Mutating a minibinder against a PA2169 family protein

The target is a bacterial four-helix-bundle protein of the PA2169 family, and the binder is a helical miniprotein of 93 residues.

Target sequence: MTNDKAVSVLNNLIETCKDGEKGFKEAAEGLKSADIKAKFMEYSRERAQMAAELQAEVRRLGGDPDKSGSMSASLHRGWMDLKAAVSGHDDHAIVSEAERGEDVAKKAYEDALKSADVSGTALPLVQQQAAKVRRVHDEVRDIRDRRTATT

Starting design: SDEGLSPAEKERIRRRARRAARRLFNMILKQFRKYKREAEETGSPEAARMAIYYKNTFIYYYRLMMEDIAEKGRDSLRPLARSLYRYYMSKMN

All structures and outcomes here are a model's predictions, untested by experiment.

The starting design lies along target residues M71 to G88. On the binder's first helix, A20 and A21 meet target L82, while L24, M27 and I28 gather around target L75. Binder R19 and R23 form salt bridges, to target E29 and to target D19 and D81 respectively. From the second helix, Y61 and L64 rest on target W79, and M65 on target L82. Binder I69, K72, R74 and L77 surround target V86. Each variant is built on the best design so far and compared with it, and mutated positions always belong to the binder.

1. The first variant changes D to A at position 68 and K to Y at position 72. D68 grazes target W79, K83 and V86, while K72 touches target V86 and hydrogen bonds to target S87 and the K83 backbone. Predicted binding is essentially unchanged, so the starting design stays. A68 rests on target V86, and Y72 on target K83 and S87. This packing may offset the lost hydrogen bonds.

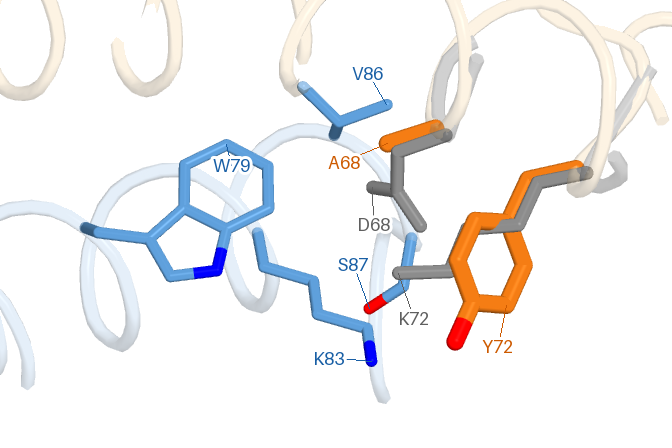
Positions 68 (D to A) and 72 (K to Y) near target W79, K83, V86 and S87, with old side chains gray, new ones orange and target residues blue. Dashes in these pictures mark polar contacts in a single prediction; the text counts only contacts that most of the models share.

2. Next come L to R at position 24 and I to L at position 28. Both original residues touch target L75, and L24 also reaches target G78 and W79. The pair is predicted to weaken binding greatly and is discarded. The model cannot place this variant with confidence. Arginine is the likelier cause, since burying a charge against nonpolar residues is costly.

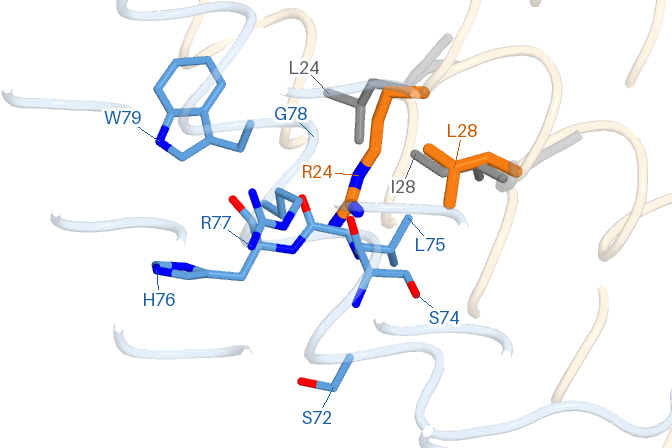
Positions 24 (L to R) and 28 (I to L) near target L75, G78 and W79, with the variant laid onto the earlier pose.

3. This variant makes L to A at position 64 and R to F at position 74. L64 lies on target W79, and R74 touches target V86 and hydrogen bonds to the target backbone at V86 and S87. By the model, it is about as likely to bind, and neither mutation is kept. A64 still meets target W79, and F74 sits on target V86 without the hydrogen bonds. Both positions seem tolerant, perhaps because the nonpolar contacts survive.

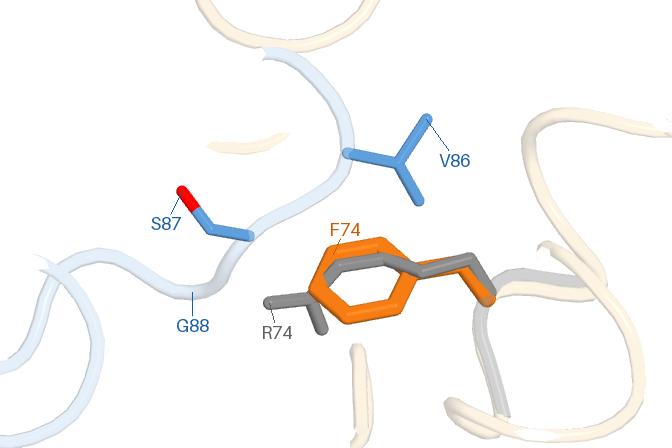
Position 74 (R to F) near target V86, S87 and G88, with the old binder laid onto the new pose.

4. The mutations are I to A at position 13, which rests on target G88, and L to M at position 64, which rests on target W79. Predicted binding holds about level, and the starting design remains. M64 keeps its contact, while A13 only brushes target A85. Binder R16 gains a hydrogen bond to the target G88 backbone, which may compensate.

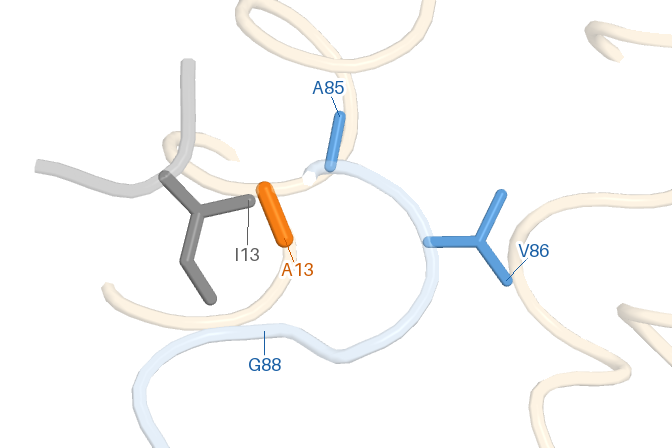
Position 13 (I to A) near target A85, V86 and G88.

5. Here R to D at position 12 accompanies D to L at position 68. R12 hydrogen bonds to the backbone of target E29 but lies near the similarly charged target K37, and D68 makes only glancing contact. The pair is predicted to strengthen binding, and this variant becomes the best design so far. L68 packs against target W79, K83 and V86, while D12 lightly touches target E29 and H89. Binder K72 loses its hydrogen bonds. Leucine probably fills a nonpolar gap that aspartate or alanine leaves open, though removing the repulsion at position 12 could also help.

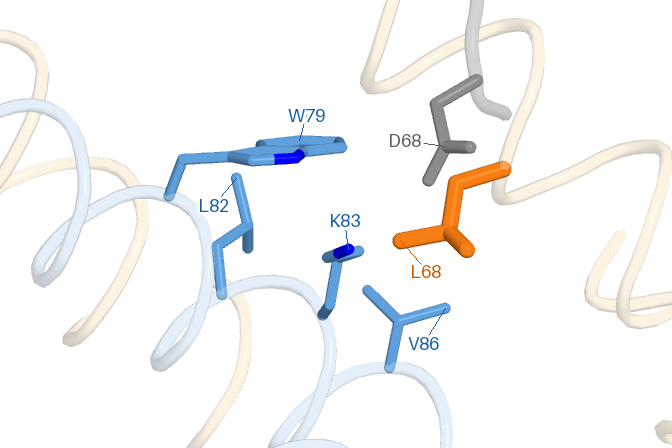
Position 68 (D to L) near target W79, L82, K83 and V86.

6. With D12 and L68 in place, the mutations are R to W at position 19 and L to M at position 24. R19 forms salt bridges with target E26 and E29, and L24 covers target L75, G78 and W79. Predicted binding is sharply reduced, and both are dropped. W19 leans on target K22 and E26 but cannot pair with a charge, and M24 misses target L75. Either loss could be responsible.

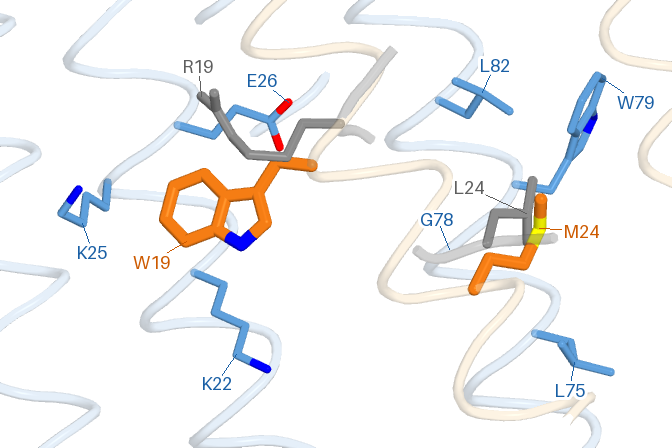
Positions 19 (R to W) and 24 (L to M) near target K22, E26, L75, G78 and W79.

7. This variant introduces R to Y at position 23 and L to P at position 68. R23 touches target K22 and pairs with target D81, while L68 sits against target W79, K83 and V86. It is less likely to bind, by the model, and is set aside. Y23 keeps the K22 contact without the salt bridge, and P68 loses target K83. Proline also breaks helical hydrogen bonding, which may explain why binder K72 and R74 no longer pack against target V86.

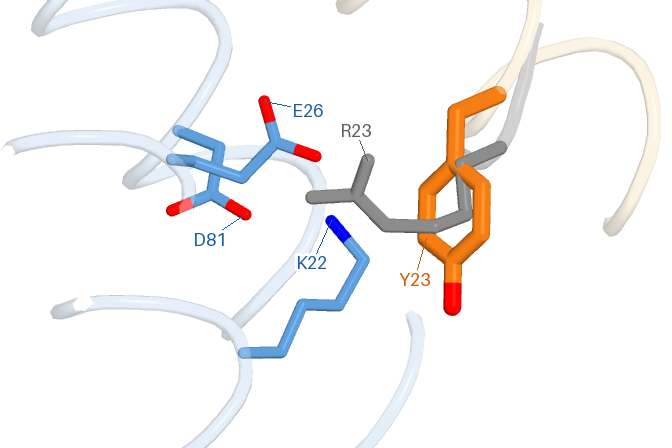
Position 23 (R to Y) near target K22, E26 and D81.

8. I to L at position 13 is combined with L to S at position 24. I13 now touches target G88 and H89, and L24 lies over target L75, G78 and W79. Predicted binding falls steeply, so neither is retained. No reliable binding arrangement emerges. Small, polar serine probably leaves the nonpolar patch uncovered, a more drastic change than swapping isoleucine for its isomer.

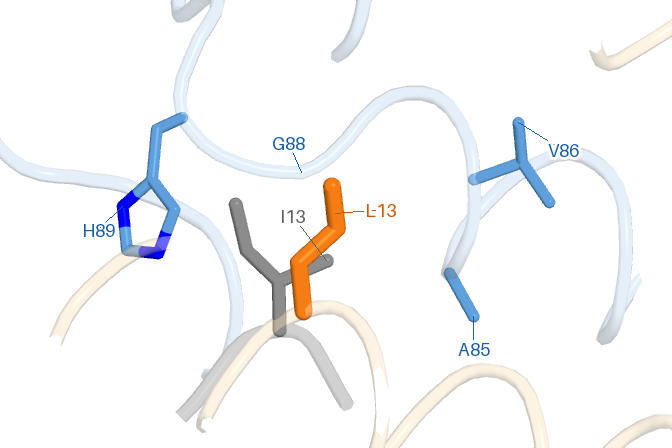
Position 13 (I to L) near target A85, V86, G88 and H89.

9. The next pair is A to G at position 21, which touches target L82, and R to K at position 23, which meets target K22 and D81. These mutations are predicted to weaken binding and are not kept. G21 hardly reaches target L82, and K23 preserves the D81 salt bridge but loses the K22 contact. Less packing, along with glycine's tendency to loosen helices, may account for the decline.

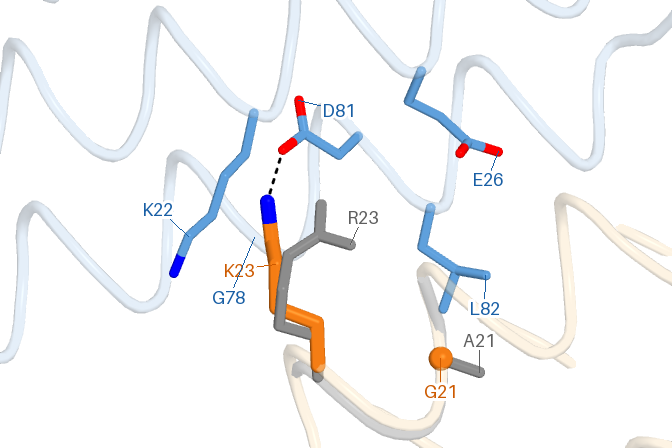
Positions 21 (A to G) and 23 (R to K) near target K22, D81 and L82.

10. This variant has L to P at position 5 and L to F at position 24. L5, in a loop, skims target H89, while L24 contacts target L75, G78 and W79. Predicted binding is reduced, and the best design so far stands. P5 makes no lasting contact. F24 reaches the same three residues as leucine, but neighboring binder R23 loses target K22 and D81. The site may demand a particular shape as well as nonpolar character.

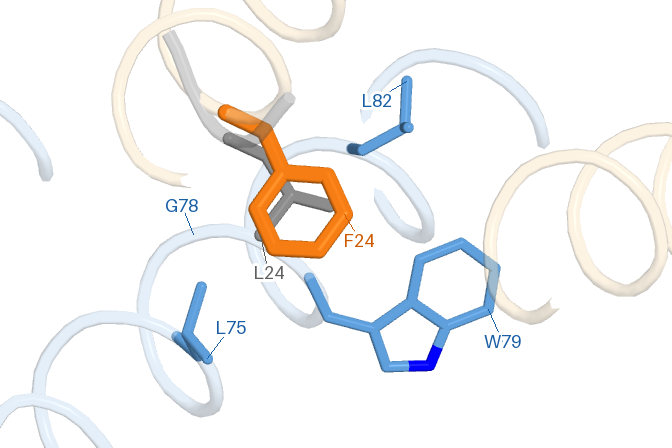
Position 24 (L to F) near target L75, G78, W79 and L82.

11. The mutations are E to K at position 9, which lies on target H89, and A to Y at position 21, which lies on target L82. The model rates the variant less likely to bind, so it is dropped. K9 hydrogen bonds to the target G88 backbone, but Y21 only grazes target L82, and binder R19 loses its bridge to target E26. Alanine may fit position 21 better than either a smaller or a much larger residue.

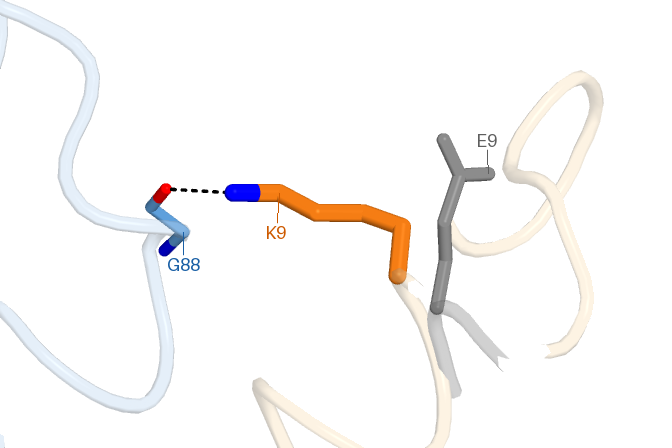
Position 9 (E to K) near target G88, with the old binder laid onto the new pose.

12. I to L at position 13 returns, now with L to R at position 77. I13 touches target G88 and H89, and L77, on the third helix, touches target V86. Binding is predicted to weaken, and both are discarded. L13 keeps isoleucine's contacts, whereas R77 has no consistent partner, and binder K72 and R74 also stop packing against target V86. Disruption of the cluster around that valine is the likelier cause.

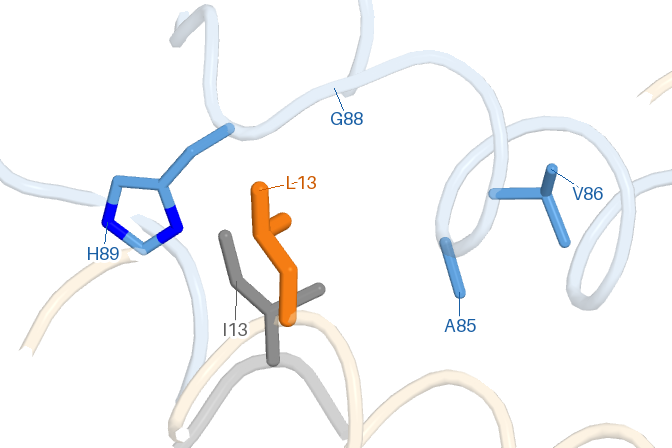
Position 13 (I to L) beside target A85, V86, G88 and H89.

13. This variant makes A to V at position 17 and A to L at position 20. A17 just brushes target L82, A85 and V86, and A20 rests on target L82. Predicted binding is reduced, so both alanines stay. V17 now packs against those three residues, and L20 against target E26, D81 and L82. However, binder R23 loses target K22 and D81, and binder I13 loses target G88. The combined bulk may push the helix out of position.

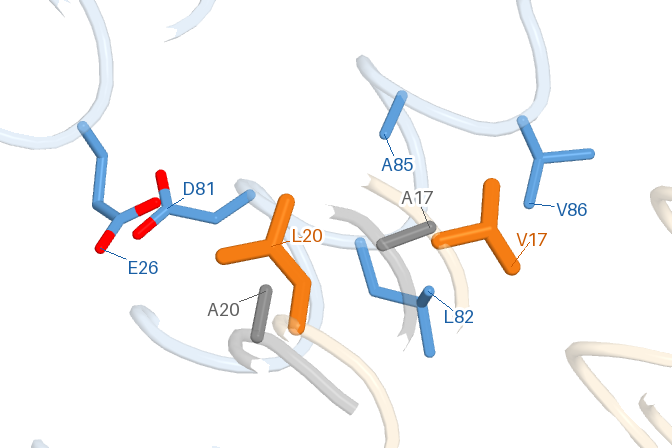
Positions 17 (A to V) and 20 (A to L) near target E26, D81, L82, A85 and V86.

14. Next are E to Y at position 9, which touches target H89, and K to E at position 72, which touches target V86. By the model, binding becomes less likely, and neither is carried forward. Y9 finds no stable contact, and E72 shifts to target S87. Since the first variant tolerates losing V86 at position 72, these contacts do not fully explain the result.

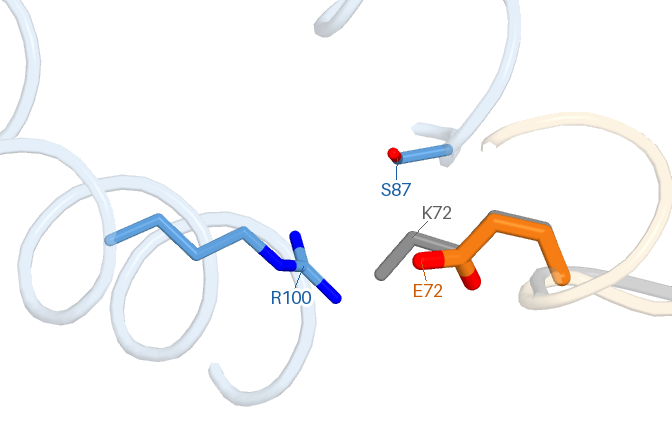
Position 72 (K to E) near target S87 and R100, with the old binder laid onto the new pose.

15. Here I to H at position 13 joins A to E at position 20. I13 lies against target G88 and H89, and A20 against target L82. The combination is predicted to weaken binding and is set aside. H13 makes only faint contacts. E20 reaches target D81, L82 and A85, but its negative charge sits close to target E26 and D81, so repulsion plausibly outweighs the added packing.

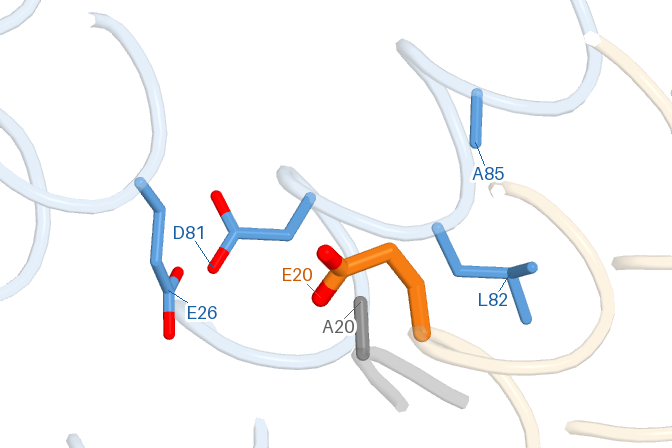
Position 20 (A to E) near target E26, D81, L82 and A85.

16. The mutations are A to V at position 20 and R to K at position 74. A20 touches target L82, while R74 rests on target V86 and hydrogen bonds to the target backbone at V86 and G88. Predicted binding is improved, making this the best design so far. V20 packs against target E26, D81, L82 and A85, although binder L24 loses target W79. K74 keeps both interactions with target V86. Valine probably fills the space without leucine's length or glutamate's charge, but its effect cannot be separated from that of K74.

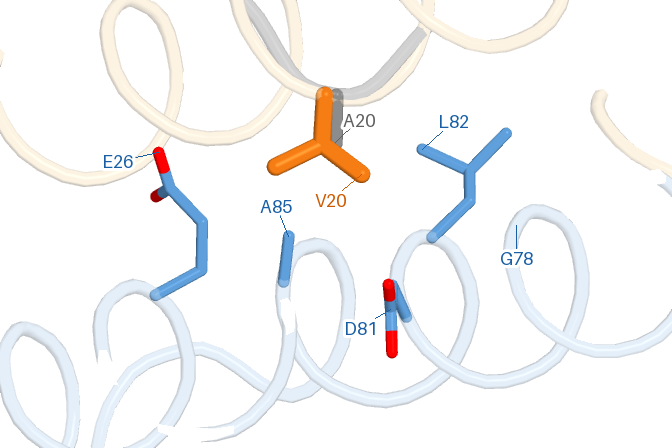
Position 20 (A to V) near target E26, G78, D81, L82 and A85.

17. With V20 and K74 carried forward, this variant changes I to N at position 13, which touches target G88, and M to W at position 65, which touches target L82. Predicted binding is reduced, and both are dropped. N13 only skims target G88 and H89, while W65 stays on target L82. Alanine at position 13 also loses contact, at no evident cost, so asparagine's polarity or tryptophan's bulk may be the problem.

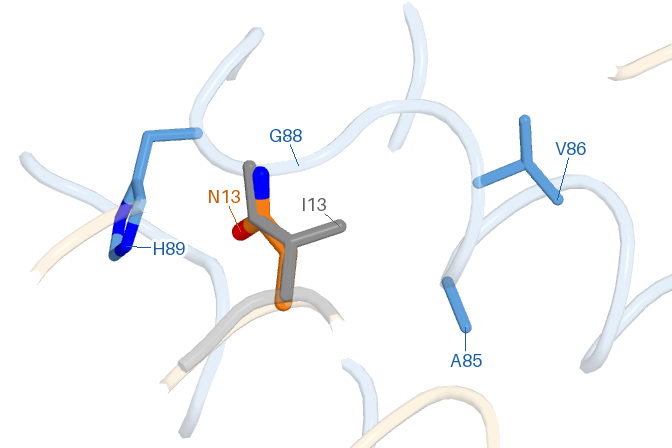
Position 13 (I to N) near target A85, V86, G88 and H89.

The best design overall is variant 16, carrying R to D at position 12, A to V at position 20, D to L at position 68 and R to K at position 74. It is predicted to bind far better than the starting design, and the model is confident in its interface.

Final design: SDEGLSPAEKEDIRRRARRVARRLFNMILKQFRKYKREAEETGSPEAARMAIYYKNTFIYYYRLMMELIAEKGKDSLRPLARSLYRYYMSKMN

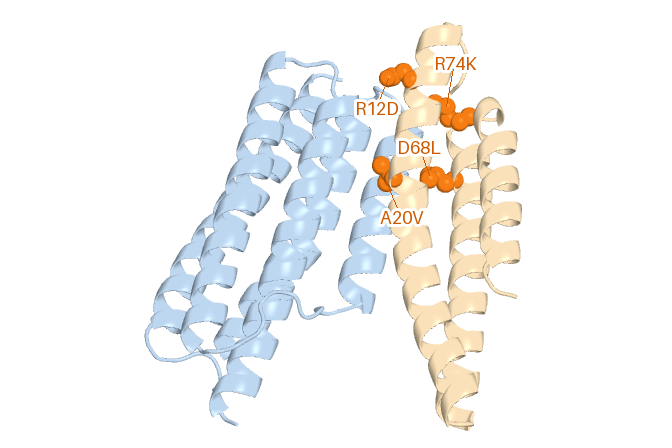
The final complex, with the target pale blue, the binder pale orange and side chains that differ from the start as orange spheres.

For this target, the predictions favor well-fitted nonpolar side chains along L75, W79, L82 and V86. They favor leucine at binder position 24, where every replacement tried comes with weaker predicted binding, alongside M27 and I28 on target L75. Around target L82, they favor compact valine at binder position 20, alanine at 21 and methionine at 65. Binder L68 spans target W79 and V86, and L77 helps enclose that valine. At the edge, the favored design keeps arginines at 19 and 23, both paired with target E26, while binder R16 and K74 hydrogen bond to the target backbone. Position 64 appears forgiving.

The predictions disfavor charged or polar residues at binder positions 24 and 77, negative charge at 20, proline or glycine within the contacting helices, and added bulk that displaces neighboring contacts. Because the mutations come in pairs, each single-position preference remains an inference.